# Fitting a nanobody to a mixed aromatic and acidic surface

A site that sets aromatic side chains beside charged ones poses a chemical problem: a binder must cover nonpolar surface without depriving nearby polar groups of hydrogen-bond partners. The site here belongs to a ketosteroid isomerase homolog from Chitinophaga niabensis, and the binder was a 119-residue nanobody. All structures were predicted, and every effect on binding was inferred from scoring those models rather than measured.

Target sequence: MQRILLSIILPLLFALPLKAQKDSVQRVINKEVWVPFIKAFNEGNTEAFLAVHSKDVSRVVENSIWDYKEYAQHTREGNAAMKEHKQAQKLELRFTRRVVNGNRAYDVGYYKGTATDADGTSRSYYGKFTVLLRKEKGQWKILMDQDSPEDASEATFQKASPME

Starting nanobody: QVQLQESGGGLVQAGGSLRLSCAASGITVSTNILAWYRQTPGKQRERIAIILPSGSTDYVDSVKGRFTISRDDAKNTMYLQMNSLIPEDTAVYYCNLLRQKGLWAETFWGRGTQVTVSS

In silico complex, binder last:
């Protein structure tokens, strides 16, 4: 009787669904990377924004690849300009593909940005993002990011999965 | 390539008028924030006029009622009409464009044009 109960319990202990394990890691990435990324973006906080990026980061832009130093400079300049013109911004992220294997993760999705000008008028813009993450010293960091407005719209954003 | 080219500066007598132009290439003026700045000797560059994509405008007090910012979307050009000029308006004038594209705001500057107001 005790041998049968132990046999039943043992398979259940090791039968955690793979989806639940991946969802747990993705929630950690949300907490460590995406929540603070969005907050820092919305606040125009350059240091907090850069903090979720690896020092080895590569940012892919239309005609270049920025290292950490270049990324830092462009972030600072953009945030300073928005502050001077009293432009506010709000960012929402949604996902279409998320993969985790060990200390690597791959997040693909769409963003909706909303810019609000000093007169209170707003406009929305959309893009697709592709991000590679690496776990570094126990914390997830953005190692590579790229985004493009091509094929991005309210419709593609609404079809993508919200951050949990 | 984005380029902003100012023109219309020069020497003018106090009480006179000038019209500055800023022609844009490689970027559309109507969908971006546009501004005029000036820099006087020994001071930081100051934003003096702004026009939003909505068409709303704002000015610093020192130029209100004398200066008018505008744009011509068909010519992809911003203007600054400067009336009732005073010697204190002597400065280098810069046009500026703030673009929201992707996850970044990016600014562009013209090379500047000198305005000198003589008494």
């Amino acid at each position: 009787m005790q041998r049968i109960l132990l046999s039943i319990i043992l398979p259940l202990l090791f039968a955690l669904p793979l989806k639940a394990q991946k969802d747990s890691v993705q929630r950690v990435i949300n907490k460590e990377v995406w929540v603070p990324f969005i907050k820092a973006f919305n606040e125009g906080n350059t240091e907090a924004f850069l903090a979720v990026h690896s020092k080895d980061v590569s940012r892919v832009v239309e005609n270049s690849i920025w290292d950490y130093k270049e990324y830092a400079q462009h972030t600072r300049e953009g945030n300073a300009a928005m502050k001077e013109h009293k432009q506010a911004q709000k960012l929402e992220l949604r996902f279409t593909r998320r993969v985790v294997n060990g200390n690597r993760a791959y997040d693909v999705g769409y963003y909706k940005g909303t810019a609000t000008d000093a007169d209170g008028t707003s406009r929305s813009y959309y893009g697709k993002f592709t991000v590679l993450l690496r776990k570094e010293k126990g914390q997830w960091k953005i190692l590579m990011d790229q985004d493009s407005p091509e094929d991005a719209s309210e419709a593609t954003f609404q079809k993508a999965s919200p951050m949990e | 390539q984005v380029q902003l080219q100012e023109s219309g500066g020069g020497l003018v007598q106090a009480g006179g008028s000038l019209r500055l132009s800023c022609a844009a290439s490689g970027i559309t003026v109507s969908t971006n924030i546009l501004a005029w700045y000036r820099q006087t000797p020994g001071k930081q560059r100051e934003r003096i006029a702004i026009i939003l994509p909505s068409g709303s405008t704002d000015y610093v007090d020192s130029v209100k009622g004398r200066f008018t910012i505008s744009r011509d979307d068909a010519k992809n050009t911003m203007y600054l009409q400067m009336n009732s000029l005073i010697p204190e308006d002597t400065a280098v004038y810069y046009c500026n464009l703030l673009r929201q594209k992707g996850l970044w705001a990016e600014t562009f500057w013209g090379r500047g044009t000198q305005v000198t107001v003589s008494s």

Numbering runs sequentially along each chain, without an antibody scheme. Mutations always refer to the nanobody, and each round was compared with the baseline, the best design up to that point.

At the start, CDR3 reached the target's aromatic residues, CDR2 met target D119, and framework residues Y37 and R47 hydrogen-bonded to the target helix bearing E84 and H85.

## Round 1: Q100L + G102I

In CDR3, Q100 lay against target Y125 and hydrogen-bonded to it, while G102 grazed target Y111, Y125 and D147. The pair scored level with the baseline and was not kept. L100 packed against target Q87 and Y125, and I102 made only glancing contacts. Added packing may have offset the lost hydrogen bond.

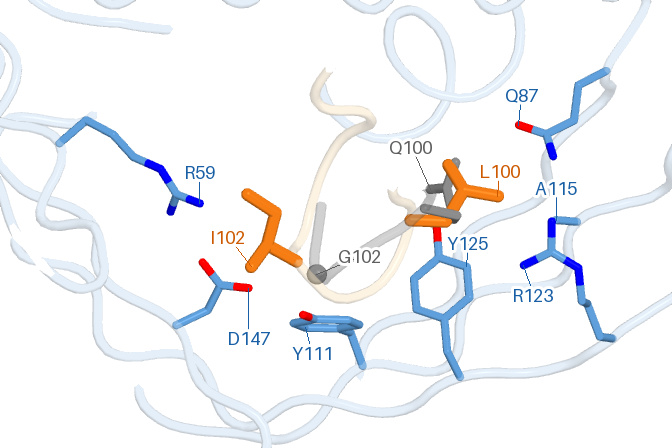
Q100L + G102I near target Q87, Y111, Y125 and D147, with old side chains in gray, new ones in orange and target residues in blue. In every panel, a dashed line is a polar contact in that particular model; the text goes by what most predictions agree on, which may be fewer bonds.

## Round 2: S56Q + L103V

S56 in CDR2 hydrogen-bonded to target D119, and L103 in CDR3 sat among target F37, L91 and Y111. Predicted affinity decreased sharply. The nanobody adopted a different pose, with Q56 brushing target N63 and V103 against target F41 and F49. Either mutation could have dislodged it.

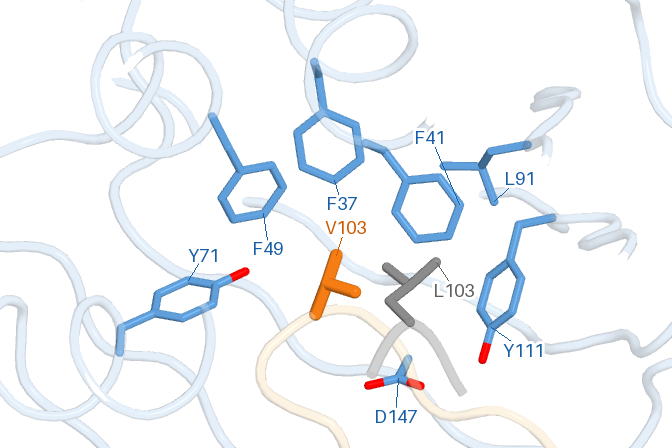
L103V with target F37, F41, F49, L91 and Y111.

## Round 3: I50S + W104S

I50 in CDR2 rested on target H85, and W104 in CDR3 on target F49, Y71 and T75. The double mutant scored above the baseline and replaced it. S50 had no stable contact, and S104 only skimmed target R59 and W66. These contacts do not explain the gain; removing bulk may have eased the fit, but neither mutation can be credited alone.

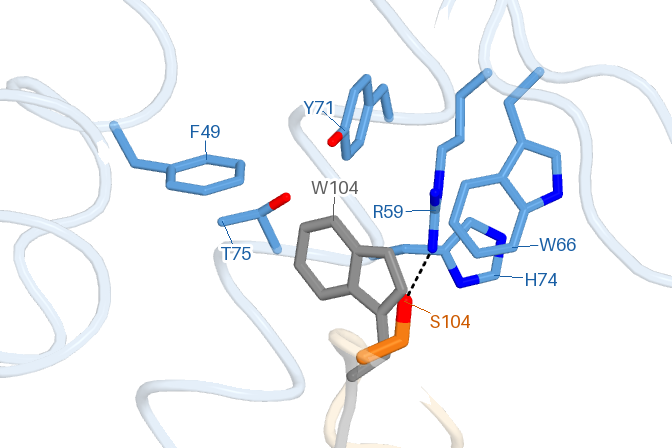
W104S with target F49, R59, W66, Y71 and T75.

## Round 4: L103S

L103 now nestled among target F37, F41, L91 and Y111. The predicted effect was strongly negative. S103 lay against target F41 and F49, and CDR2 lost contacts with target D119. A small hydroxyl side chain is a poor match for a hydrophobic cluster, and the distant losses suggest that leucine anchored the whole pose.

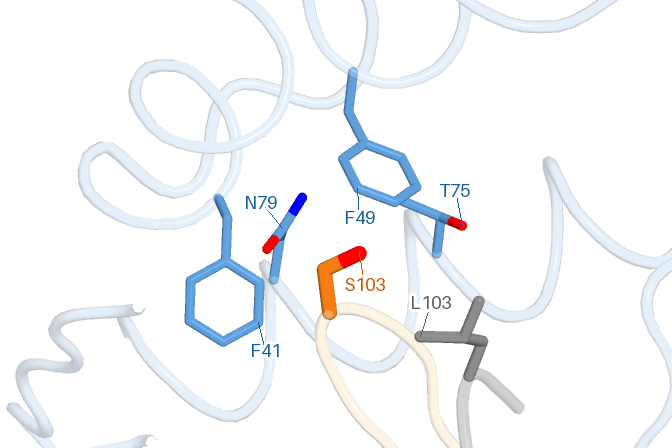
L103S near target F41, F49, T75 and N79, with the old binder overlaid on the new pose.

## Round 5: S104Q

S104 had only fleeting contact with target R59 and W66. Glutamine was predicted to improve binding and entered the baseline. Q104 packed on target W66 and hydrogen-bonded to T75, while the backbones of binder T31 and G102 gained hydrogen bonds to target R123 and Y125, respectively. The longer polar side chain probably reached partners that serine could not.

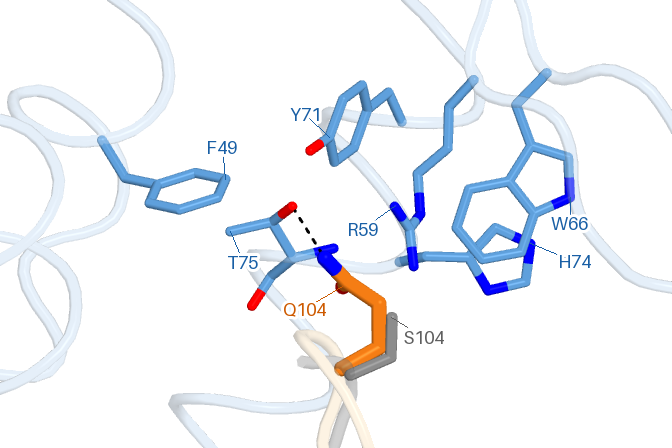
S104Q with target R59, W66, Y71 and T75.

## Round 6: P53Y + G102D

P53 in CDR2 lightly touched target D117 and R123, and the G102 backbone bonded to target Y125. This variant scored far below the baseline. Y53 packed on target R123, while D102 formed a backbone hydrogen bond to target R59 but brought its carboxylate close to target D147. Charge repulsion is a plausible cause, although losing proline's rigidity may also have mattered.

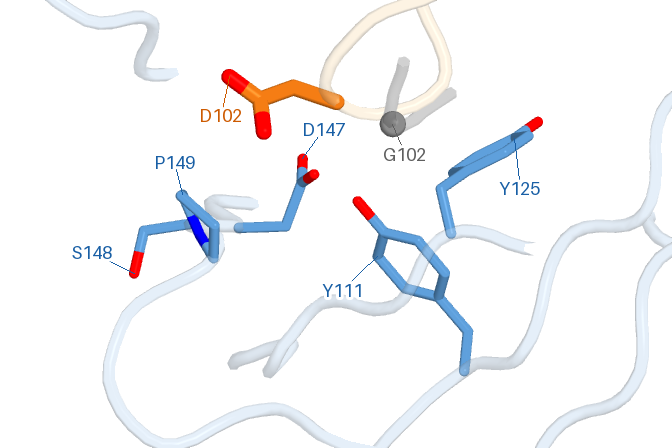
G102D with target Y111, Y125 and D147.

## Round 7: I33M + S54D

I33 in CDR1 contacted target H85, Q87 and D117, and S54 in CDR2 hydrogen-bonded to target D119. Together the mutations were predicted to impair binding severely. M33 lost target D117, and D54 merely grazed target T121. Aspartate likely made a poor partner for an acidic loop, but its share of the loss was not isolated.

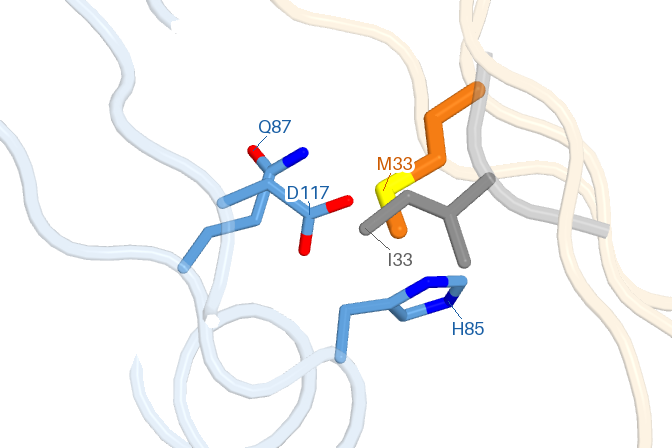
I33M with target H85, Q87 and D117.

## Round 8: S56G + L98I

S56 supplied another hydrogen bond to target D119, and L98 in CDR3 covered target A81, M82 and H85. Predicted affinity decreased. G56 made no lasting contact, and I98 no longer reached target M82. The missing hydroxyl, the altered branching or both could account for the drop.

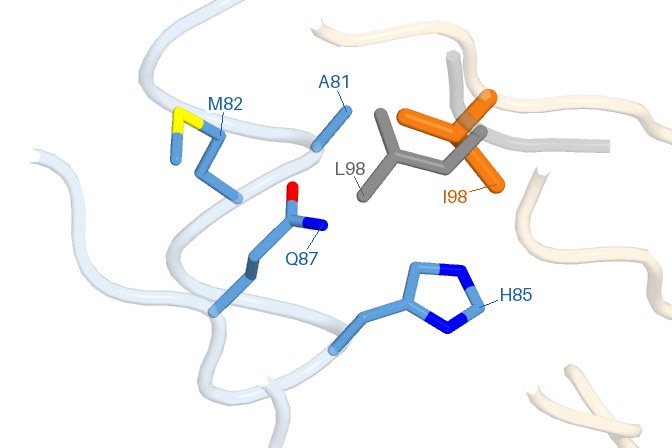
L98I with target A81, M82, H85 and Q87.

## Round 9: Q104N

Q104 spanned target W66 and T75. Asparagine scored below the baseline. N104 hydrogen-bonded to target R59 instead, and the backbone bond from binder G102 to target Y125 disappeared. With the same amide on a chain one carbon shorter, reach seems the likely difference.

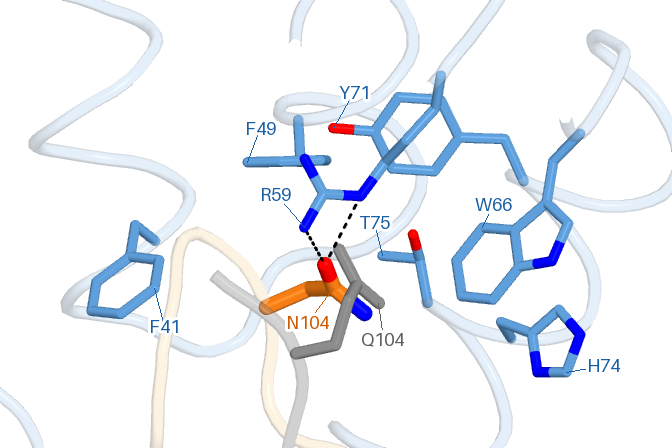
Q104N with target R59, W66, Y71 and T75.

## Round 10: T31I

T31 in CDR1 bonded to target R123 through its backbone. The predicted effect was neutral, so the baseline stood. I31 hardly touched R123, while binder K101 gained a salt bridge to target E62. Small gains and losses may have cancelled.

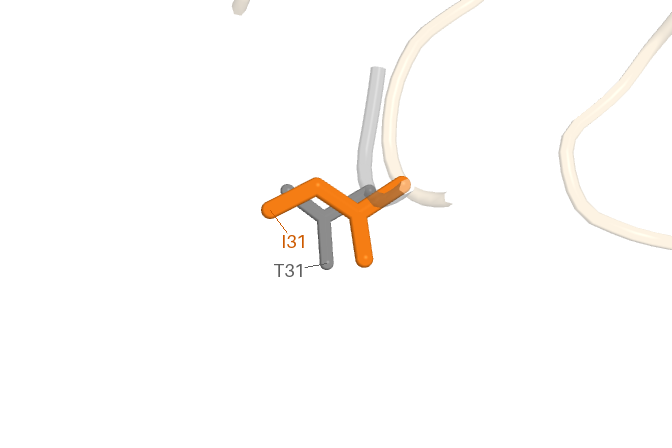
T31I, with no target residue near enough to be drawn.

## Round 11: L52G

L52 in CDR2 lay across target D117 and D119. For glycine, the predicted effect was negative. G52 had no persistent contact, and backbone bonds to target R123 and Y125 were lost too. Leucine probably provided useful cover beside the serine hydrogen bonds, even on an acidic loop.

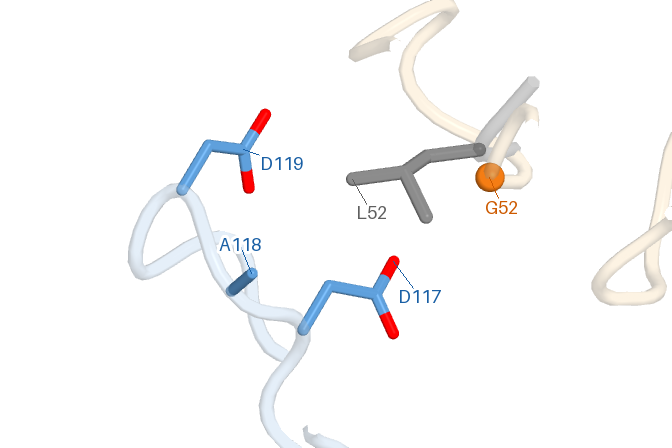
L52G with target D117, A118 and D119.

## Round 12: I33H + L98H

I33 packed against target H85, Q87 and D117, and L98 against target A81, M82 and H85. Predicted affinity fell steeply. Both histidines hydrogen-bonded to target Q87, and H33 also to target D117, but H98 lost target M82. The new bonds may not have repaid the cost of burying polar rings.

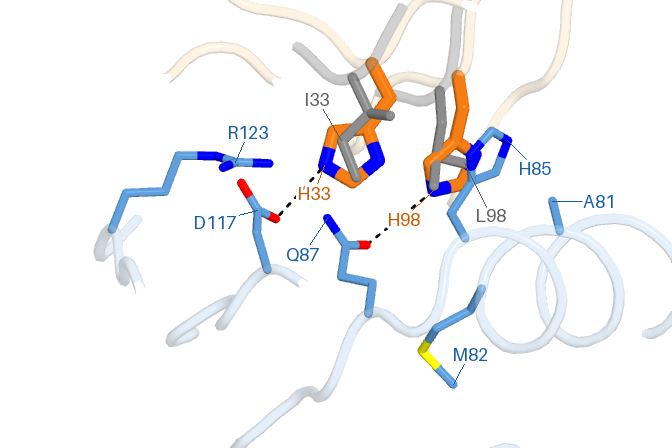
I33H + L98H with target A81, M82, H85, Q87 and D117.

## Round 13: T31I + L98F

T31 still held its backbone bond to target R123, and L98 its contacts with target A81, M82 and H85. Predicted affinity increased, and both mutations joined the baseline. I31 had no steady partner, whereas F98 kept all of leucine's contacts and added target Q87. Because T31I alone had been neutral, the gain probably came from the broader nonpolar face of phenylalanine.

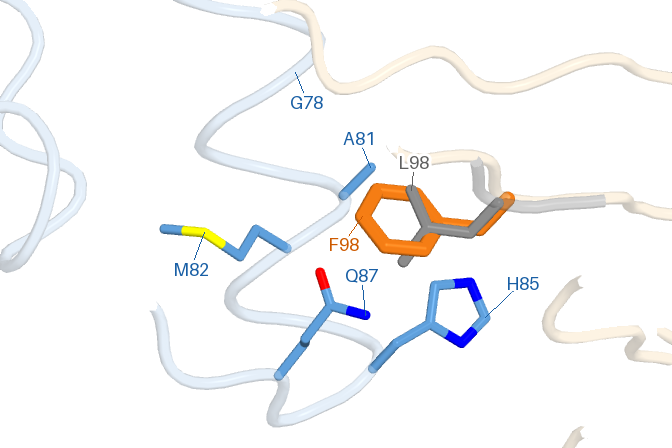
L98F with target A81, M82, H85 and Q87.

## Round 14: S54N

S54 donated a hydrogen bond to target D119. Asparagine was predicted to impair binding greatly. N54 still bonded to D119, so the contacts leave the loss unexplained. Serine's small size may matter as much as its hydroxyl.

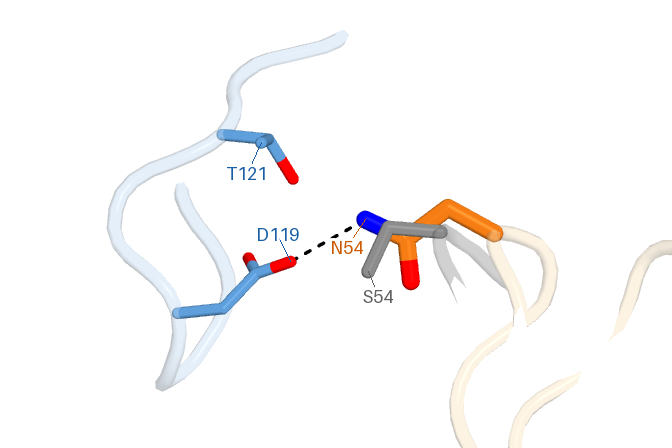
S54N with target D119 and T121.

## Round 15: L52D + P53S

L52 packed on target D117 and D119, and P53 just touched D117. The pair scored far below the baseline. D52 sat close to both target carboxylates, while S53 remained peripheral. Repulsion is the likeliest explanation, though a looser CDR2 may have contributed.

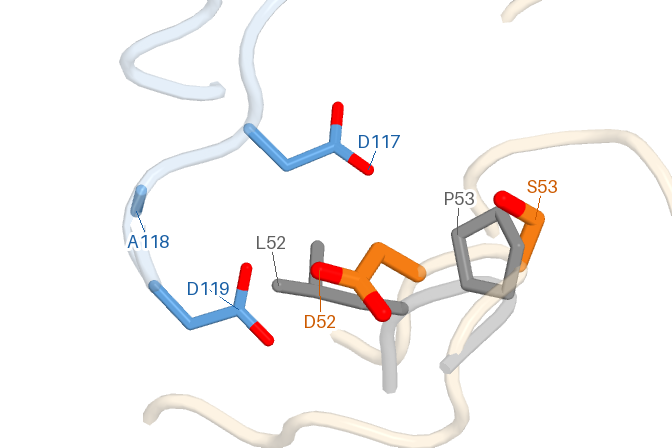
L52D + P53S with target D117, A118 and D119.

## Round 16: F98L + A105P

F98 covered target A81, M82, H85 and Q87, and A105 in CDR3 rested on target G78. The predicted effect was negative, leaving the baseline in place. L98 gave up target Q87, while P105 touched target G78 and M82. This agrees with a preference for phenylalanine at 98, although proline could also have strained the loop.

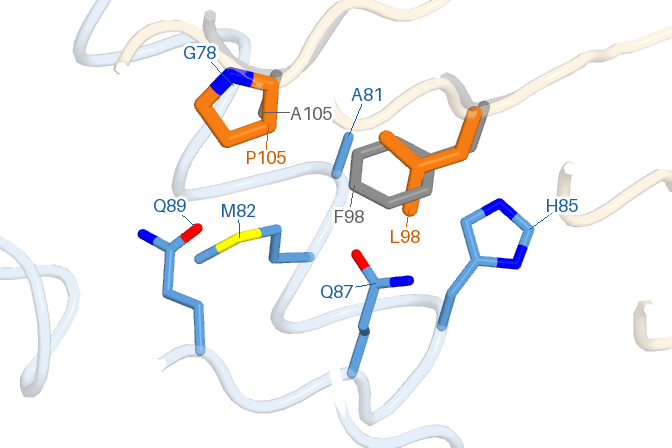
F98L + A105P with target G78, A81, M82, H85 and Q87.

## What the predictions favor

The best design came from round 13 and carried T31I + I50S + L98F + W104Q relative to the start. It scored far above the starting nanobody, with a confidently predicted interface.

Final nanobody: QVQLQESGGGLVQAGGSLRLSCAASGITVSINILAWYRQTPGKQRERIASILPSGSTDYVDSVKGRFTISRDDAKNTMYLQMNSLIPEDTAVYYCNLFRQKGLQAETFWGRGTQVTVSS

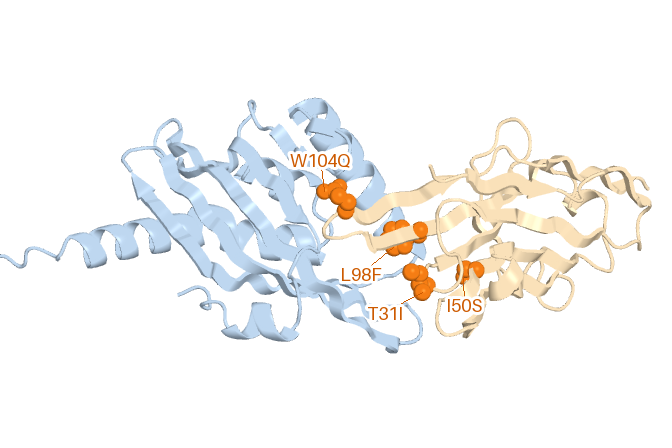
The whole final complex, with the target in pale blue, the binder in pale orange and side chains that differ from the start as orange spheres.

In CDR3, the predictions favored leucine at 103 for the cluster of target F37, F41, L91 and Y111, phenylalanine at 98 across target A81, M82, H85 and Q87, and the reach of glutamine at 104 beside target W66. In CDR2, they favored leucine at 52 over target D117 and D119, with small hydrogen-bonding serines at 54 and 56. Binder I33, Y37, R47 and N96 held the target's E84 and H85 region, and binder K101 paired with target E62. Position 31 tolerated either threonine or isoleucine.

The models argued against shortening the side chains at 52 or 103, enlarging serine 54 and putting histidines at 33 and 98 together. Every variant that placed an aspartate near target D117, D119 or D147 also scored far lower, though each carried a second mutation. Overall, the predictions favored well-fitted nonpolar packing, with small neutral donors facing the acidic loop.